Engineer: The target is a YjcQ family protein from Collinsella.

Target sequence: MKRDDMPAVAYRVLRYIDACQKQGVSPDEGQAREAAGVADGYLATVLKALSSDGLVSGISVADYIDGTVGITFREARLTLAGAEYLCENGAMAKARAVAGVGFEAGVSTLVAALARAGGII

Starting minibinder: SEAMINELIEVLDELADEYGDEGLRRRVDEFKRERDEIRRTGKNRKKKSAFLLFKLEDRLDDFIDAN

In silico complex, binder last:
Amino acid sequence: MKRDDMPAVAYRVLRYIDACQKQGVSPDEGQAREAAGVADGYLATVLKALSSDGLVSGISVADYIDGTVGITFREARLTLAGAEYLCENGAMAKARAVAGVGFEAGVSTLVAALARAGGII
Amino acid sequence: SEAMINELIEVLDELADEYGDEGLRRRVDEFKRERDEIRRTGKNRKKKSAFLLFKLEDRLDDFIDAN
Repeated sequence: MKRDDMPAVAYRVLRYIDACQKQGVSPDEGQAREAAGVADGYLATVLKALSSDGLVSGISVADYIDGTVGITFREARLTLAGAEYLCENGAMAKARAVAGVGFEAGVSTLVAALARAGGII
Repeated sequence: SEAMINELIEVLDELADEYGDEGLRRRVDEFKRERDEIRRTGKNRKKKSAFLLFKLEDRLDDFIDAN
């Protein structure tokens, strides 16, 4: 079951924005909703927190009088702090840390080390 | 870019083999098909690749957290 708490949702949103930057495309509100996997109200809360903490820019969140929220991306991007966060928490970096190997280790070495470290006893 | 997608697919592919994980195996096959479809079509190629990259990282993260 995928986690829905704020750190987990924030991490997925940051990874989505990073993936867009790596491909040279602007992030899209619809795909961000799909990546987050939570209701708009909670996503809006997460986006406000990410913006307030200086991890992203180019995102506006509007709270409407009828209780709905509007999410608008205008050149949404990671800040330097947001990019630094992902470098320390990216899935490949996490895998290497768990495996006890450096970035120079090839895929077969990484997989073998992962199996020894935790998966197959 | 595409190098990162290929590396992530390779890691997940070898993990499926190493752990004998049928669910992961099926998911990796889906990722490979999606990558091949993006290569065959030029429409929204970069946008589709960005989302595929996200899904690959997300799946690896889920695997690490579960193991």

Analyst: All structures and binding outcomes here are computer predictions, with none measured in the laboratory.

Engineer: The first design replaces S with N at position 49, in the binder's third helix. What happens?

Analyst: The predicted effect is positive, and this becomes the current lead. Both side chains only graze target Q23, so the local contact doesn't explain the gain. Elsewhere, binder E57 gains a salt bridge to target R15, while the first helix loses contacts with target V107, S108 and V111.

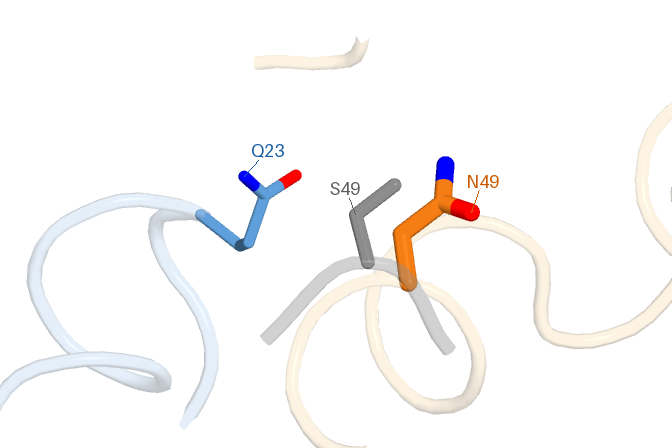
S to N at position 49 beside target Q23, with the old side chain gray, the new one orange and target residues blue. The close-ups each come from a single predicted structure, whose polar contacts are dashed; only those that persist from model to model count as bonds in the text.

Engineer: What about L to Q at position 53, a turn further along?

Analyst: That brings a large predicted loss. Binder L53 rests against target A19 and K22, and with glutamine no reliable bound arrangement emerges. A polar amide probably suits the alanine methyl and the lysine's hydrocarbon stem poorly.

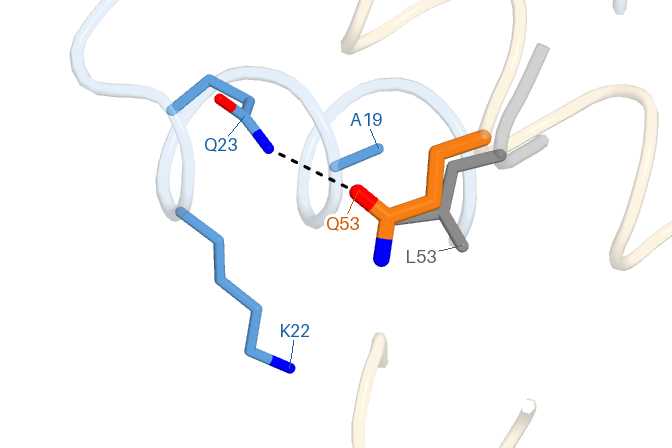
L to Q at position 53, with target A19, K22 and Q23.

Engineer: And E to W at position 57, on the same helix?

Analyst: The modelled interface improves, so W57 joins N49 in the current lead. Glutamate forms salt bridges with target R15 and K22. Tryptophan gives those up, keeps the packing against target R15 and I121, and reaches A117, while binder L53 loses touch with target K22. A broad ring lying against arginine may be worth more here than the charge pairs.

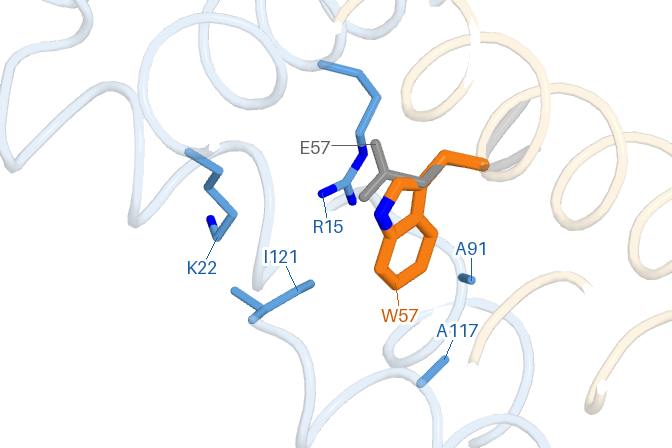
E to W at position 57, with target R15, K22, A117 and I121.

Engineer: How does G to Q at position 20 fare?

Analyst: The prediction is essentially unchanged, and the current lead keeps glycine. Neither residue makes a lasting target contact from this loop after the first helix.

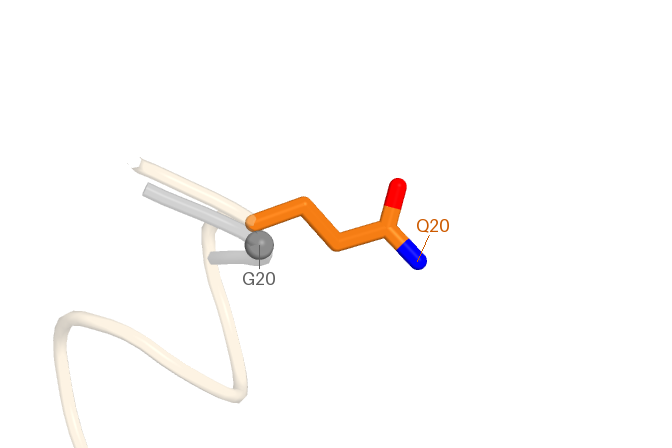
G to Q at position 20, with no target residue near enough to draw.

Engineer: Back on the third helix, what does F to A at position 54 do?

Analyst: The modelled interface deteriorates sharply. Binder F54 nestles among target R12, R15, Y16 and A35, whereas the alanine design has no dependable placement. A methyl group presumably leaves most of that space empty.

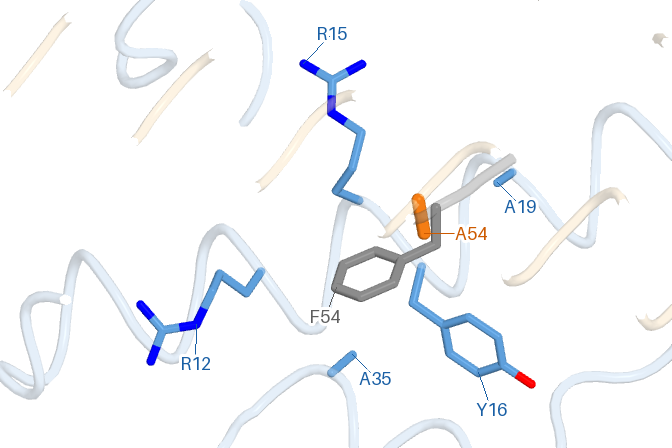
F to A at position 54, with target R12, R15, Y16 and A35.

Engineer: And F to E at position 54?

Analyst: The predicted effect is strongly negative, again without a convincing complex. Glutamate could in principle pair with target R12 or R15, but this site appears to need the ring's nonpolar bulk more than an opposite charge.

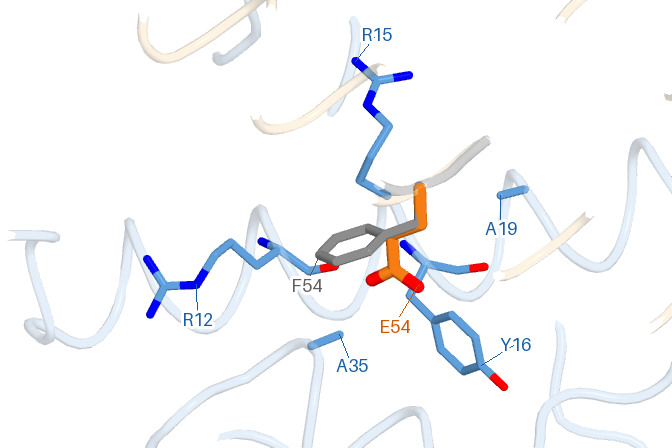
F to E at position 54, overlaid on the earlier pose, with target R12, R15, Y16 and A35.

Engineer: Suppose we combine Y to H at position 19, L to Y at 53, F to K at 54 and D to N at 65?

Analyst: The result is a large predicted loss, and the binder sits differently. Its residues 53 and 54 leave the patch around target Y16 and A19 for target F103. Binder H19 lacks tyrosine's hydrogen bond to the target G106 backbone and only brushes M92, while binder N65 loses the salt bridge to target K94. Removing F54 is a plausible cause, given the single replacements, but the other changes may contribute.

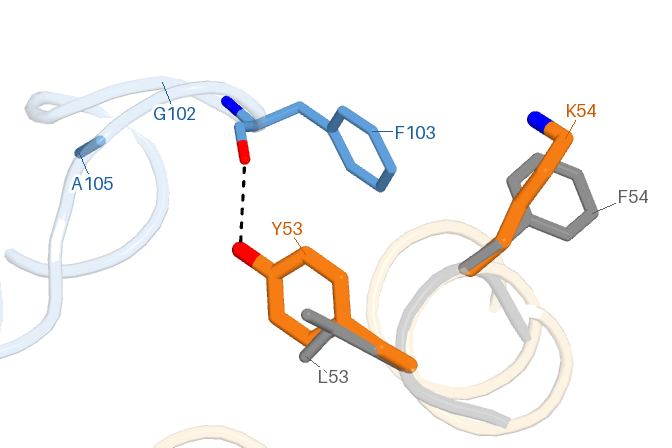
F to K at position 54 and L to Y at 53, with the old binder overlaid on the new pose near target G102, F103 and A105.

Engineer: What about M to E at position 4, D to S at 13, D to T at 17 and R to V at 45?

Analyst: Together they give a predicted gain, and all four enter the current lead. In the first helix, M4 lies against target K22 and I120, while E4 keeps the K22 contact and adds a salt bridge to it. The other three positions have no stable target contact before or after, and the first helix loses contacts with target A113 and R116. The new charge pair may help, but no design isolates it.

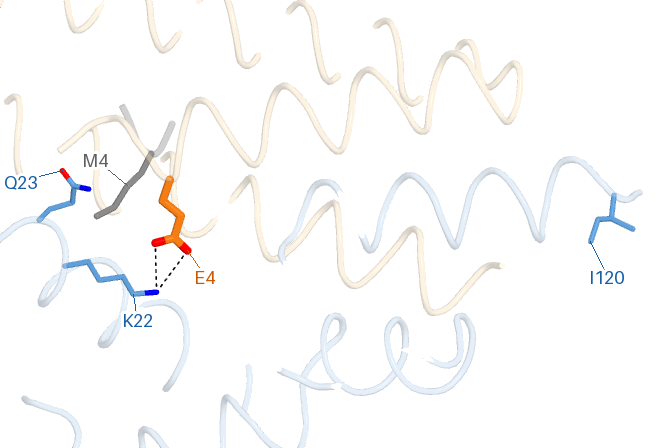
M to E at position 4, with target K22, Q23 and I120.

Engineer: How does L to Y at position 60, in the third helix, compare?

Analyst: The predicted effect is negative. Leucine hardly reaches target A91, while tyrosine presses against A91 and M92 and the binder shifts. Accommodating the larger ring may disturb the fit elsewhere.

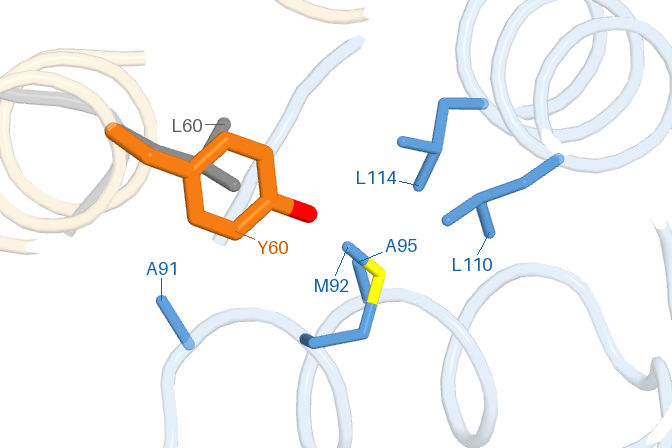
L to Y at position 60, with target A91, M92 and A95.

Engineer: And A to Y at position 50, earlier in that helix?

Analyst: The modelled interface deteriorates severely. Binder A50 tucks against target C20 and Q23, and the tyrosine design finds no credible seat. There is probably too little room for a ring.

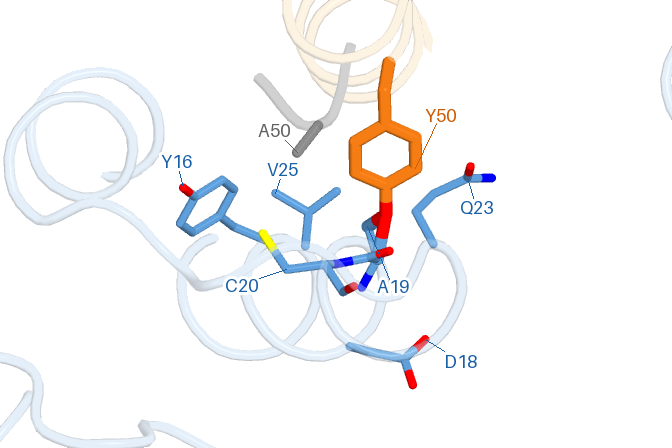
A to Y at position 50, with target A19, C20, Q23 and V25.

Engineer: What follows from W to F at position 57?

Analyst: A predicted loss, so tryptophan stays. Both rings lie against target R15, and the contact partner alone doesn't explain the difference. The larger indole may cover the arginine better or offer a more favorable cation–pi interaction.

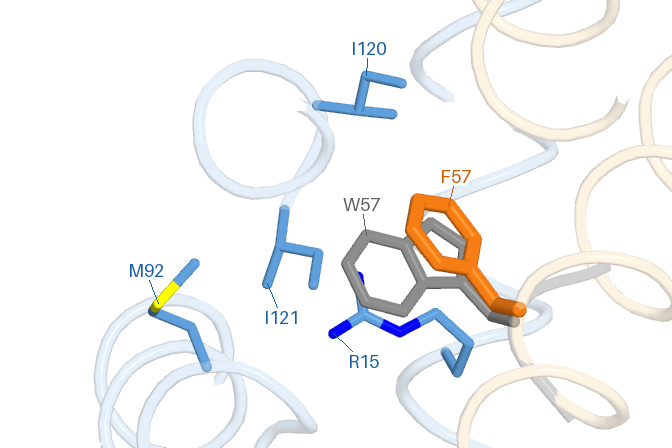
W to F at position 57, with target R15, M92, I120 and I121.

Engineer: Now take E to M at position 4, F to I at 51, W to A at 57 and D to E at 62.

Analyst: The predicted effect is strongly negative, with no trustworthy bound structure. In the current lead, E4 and D62 pair with target K22 and R3, respectively. Binder F51 meets target Y16, Q31, E34 and A35, and binder W57 covers target R15. Losing two aromatic rings could remove much of the packing, though the four effects can't be separated.

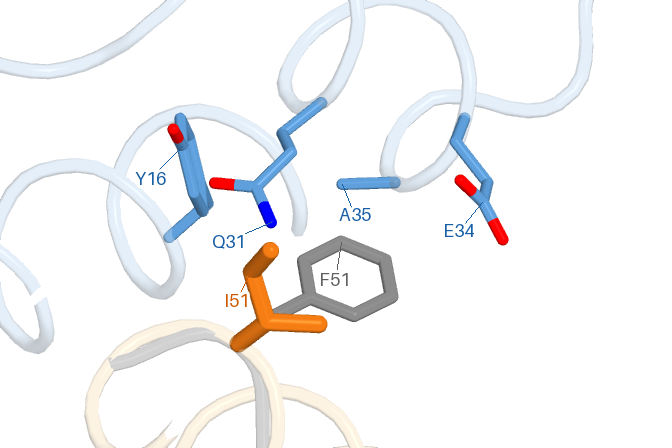
F to I at position 51, overlaid on the earlier pose, with target Y16, Q31, E34 and A35.

Engineer: What does A to M at position 50 give?

Analyst: A large predicted loss. Alanine's fit against target C20 and Q23 gives way to an uncertain placement of the binder. Flexible methionine fails as tyrosine does, which suggests a size limit.

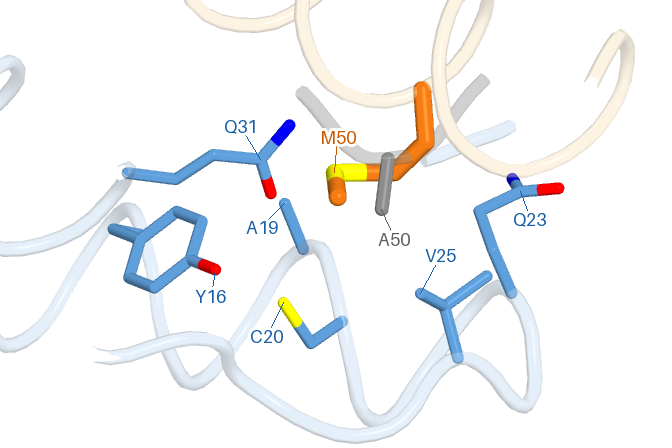
A to M at position 50, with target Y16, C20, Q23 and V25.

Engineer: How about E to Y at position 18, K to Q at 47, N to Y at 49 and L to M at 53?

Analyst: The predicted effect is neutral, and the current lead stands. Binder Y18 reaches target A115, where glutamate has no lasting contact. Position 47 trades packing against target D28 and Q31 for contact with V25 and a hydrogen bond to Q31. Binder Y49 still meets target Q23, and binder M53 keeps target A19 and K22 while adding Q23. Methionine seems an acceptable nonpolar substitute, although opposing effects could be cancelling.

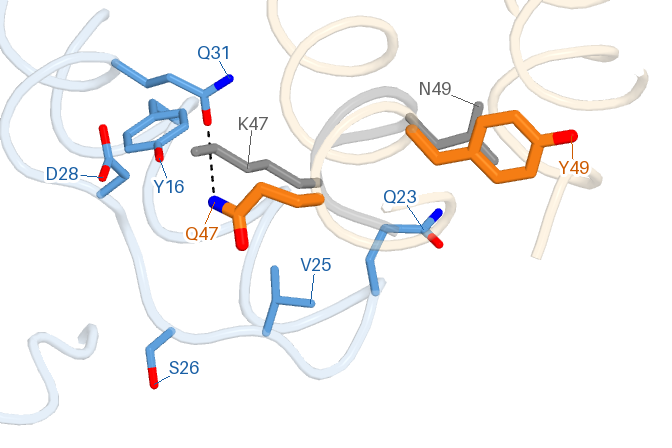
K to Q at position 47 and N to Y at 49, with target Q23, V25, D28 and Q31.

Engineer: And E to A at position 18, in the first helix?

Analyst: The modelled interface holds level, so glutamate stays. Alanine skims target A115 and I120, which glutamate doesn't steadily touch. Binder L15 also gains contact with target V111, and binder Y19 hydrogen-bonds to the target L114 backbone, without a net benefit.

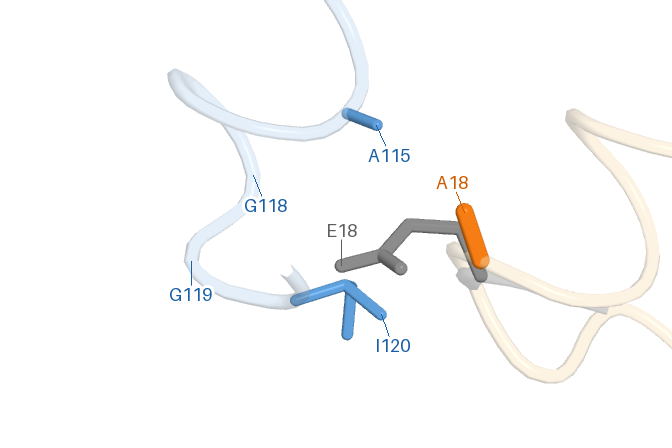
E to A at position 18, with target A115 and I120.

Engineer: What happens with F to W at position 51, in the third helix?

Analyst: There is no appreciable predicted change, and phenylalanine is kept. Either ring contacts target Y16, Q31, E34 and A35, although with tryptophan binder K47 loses target D28 and Q31. The site seems to accept a larger aromatic without rewarding it.

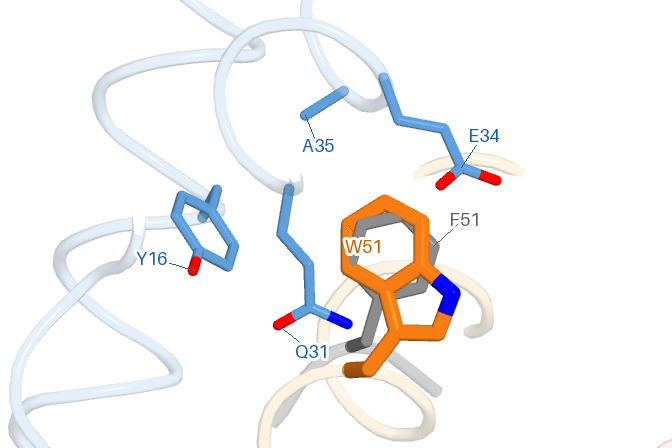
F to W at position 51, with target Y16, Q31, E34 and A35.

Engineer: And D to K at position 61, further along that helix?

Analyst: The modelled interface deteriorates. Aspartate sits against target Y11 and A91 and hydrogen-bonds to the A91 backbone. Lysine keeps the Y11 contact but loses that bond and brings positive charge near target R3, both plausible costs. The binder shifts, gaining contacts with target V107 and M92 but losing one with D28, along with the salt bridge from binder D65 to target K94.

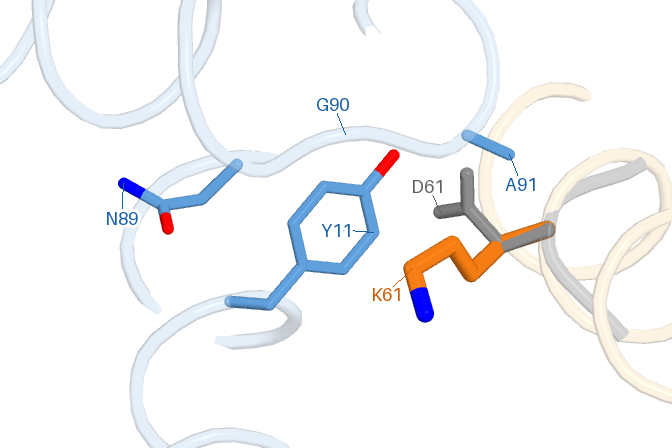
D to K at position 61, with target Y11, G90 and A91.

Engineer: What does N to Y at position 49 do by itself?

Analyst: It brings neither a predicted gain nor a loss, so asparagine remains. Both side chains lean on target Q23, and the ring finds no additional partner.

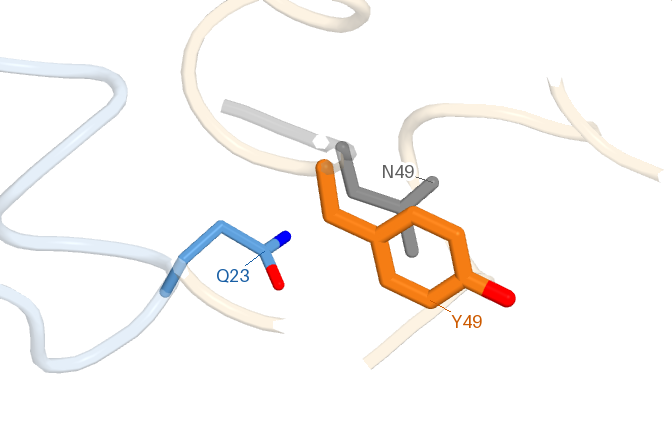
N to Y at position 49, with target Q23.

Engineer: Which design is best overall?

Analyst: The current lead, which shows a large predicted gain over the start and a confidently modelled interface. It carries M to E at position 4, D to S at 13, D to T at 17, R to V at 45, S to N at 49 and E to W at 57.

Final sequence: SEAEINELIEVLSELATEYGDEGLRRRVDEFKRERDEIRRTGKNVKKKNAFLLFKLWDRLDDFIDAN

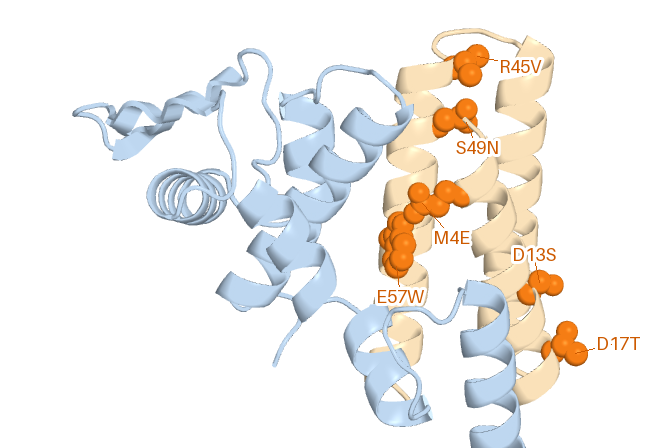
The whole final complex, with the target pale blue, the binder pale orange and side chains that differ from the start as orange spheres.

Engineer: So what does this target want from a binder?

Analyst: The predictions favor an interface carried by the binder's third helix. Its center has a small alanine at 50 against target C20 and Q23, a nonpolar chain such as leucine at 53, and phenylalanine at 54 among target R12, R15, Y16 and A35. Position 51 accepts phenylalanine or tryptophan, while 57 prefers tryptophan against target R15.

Around that center, the models favor aspartate at 61 beside the target A91 backbone. They also pair binder D58 and D62 with target R3, binder D65 with target K94, and binder E4 with target K22, though none of these pairs is tested alone. Binder positions 18 and 20 appear tolerant, and 49 takes asparagine or tyrosine.

The predictions argue against bulk at 50, glutamine at 53, removing the ring at 54, shrinking it at 57, tyrosine at 60 and positive charge at 61.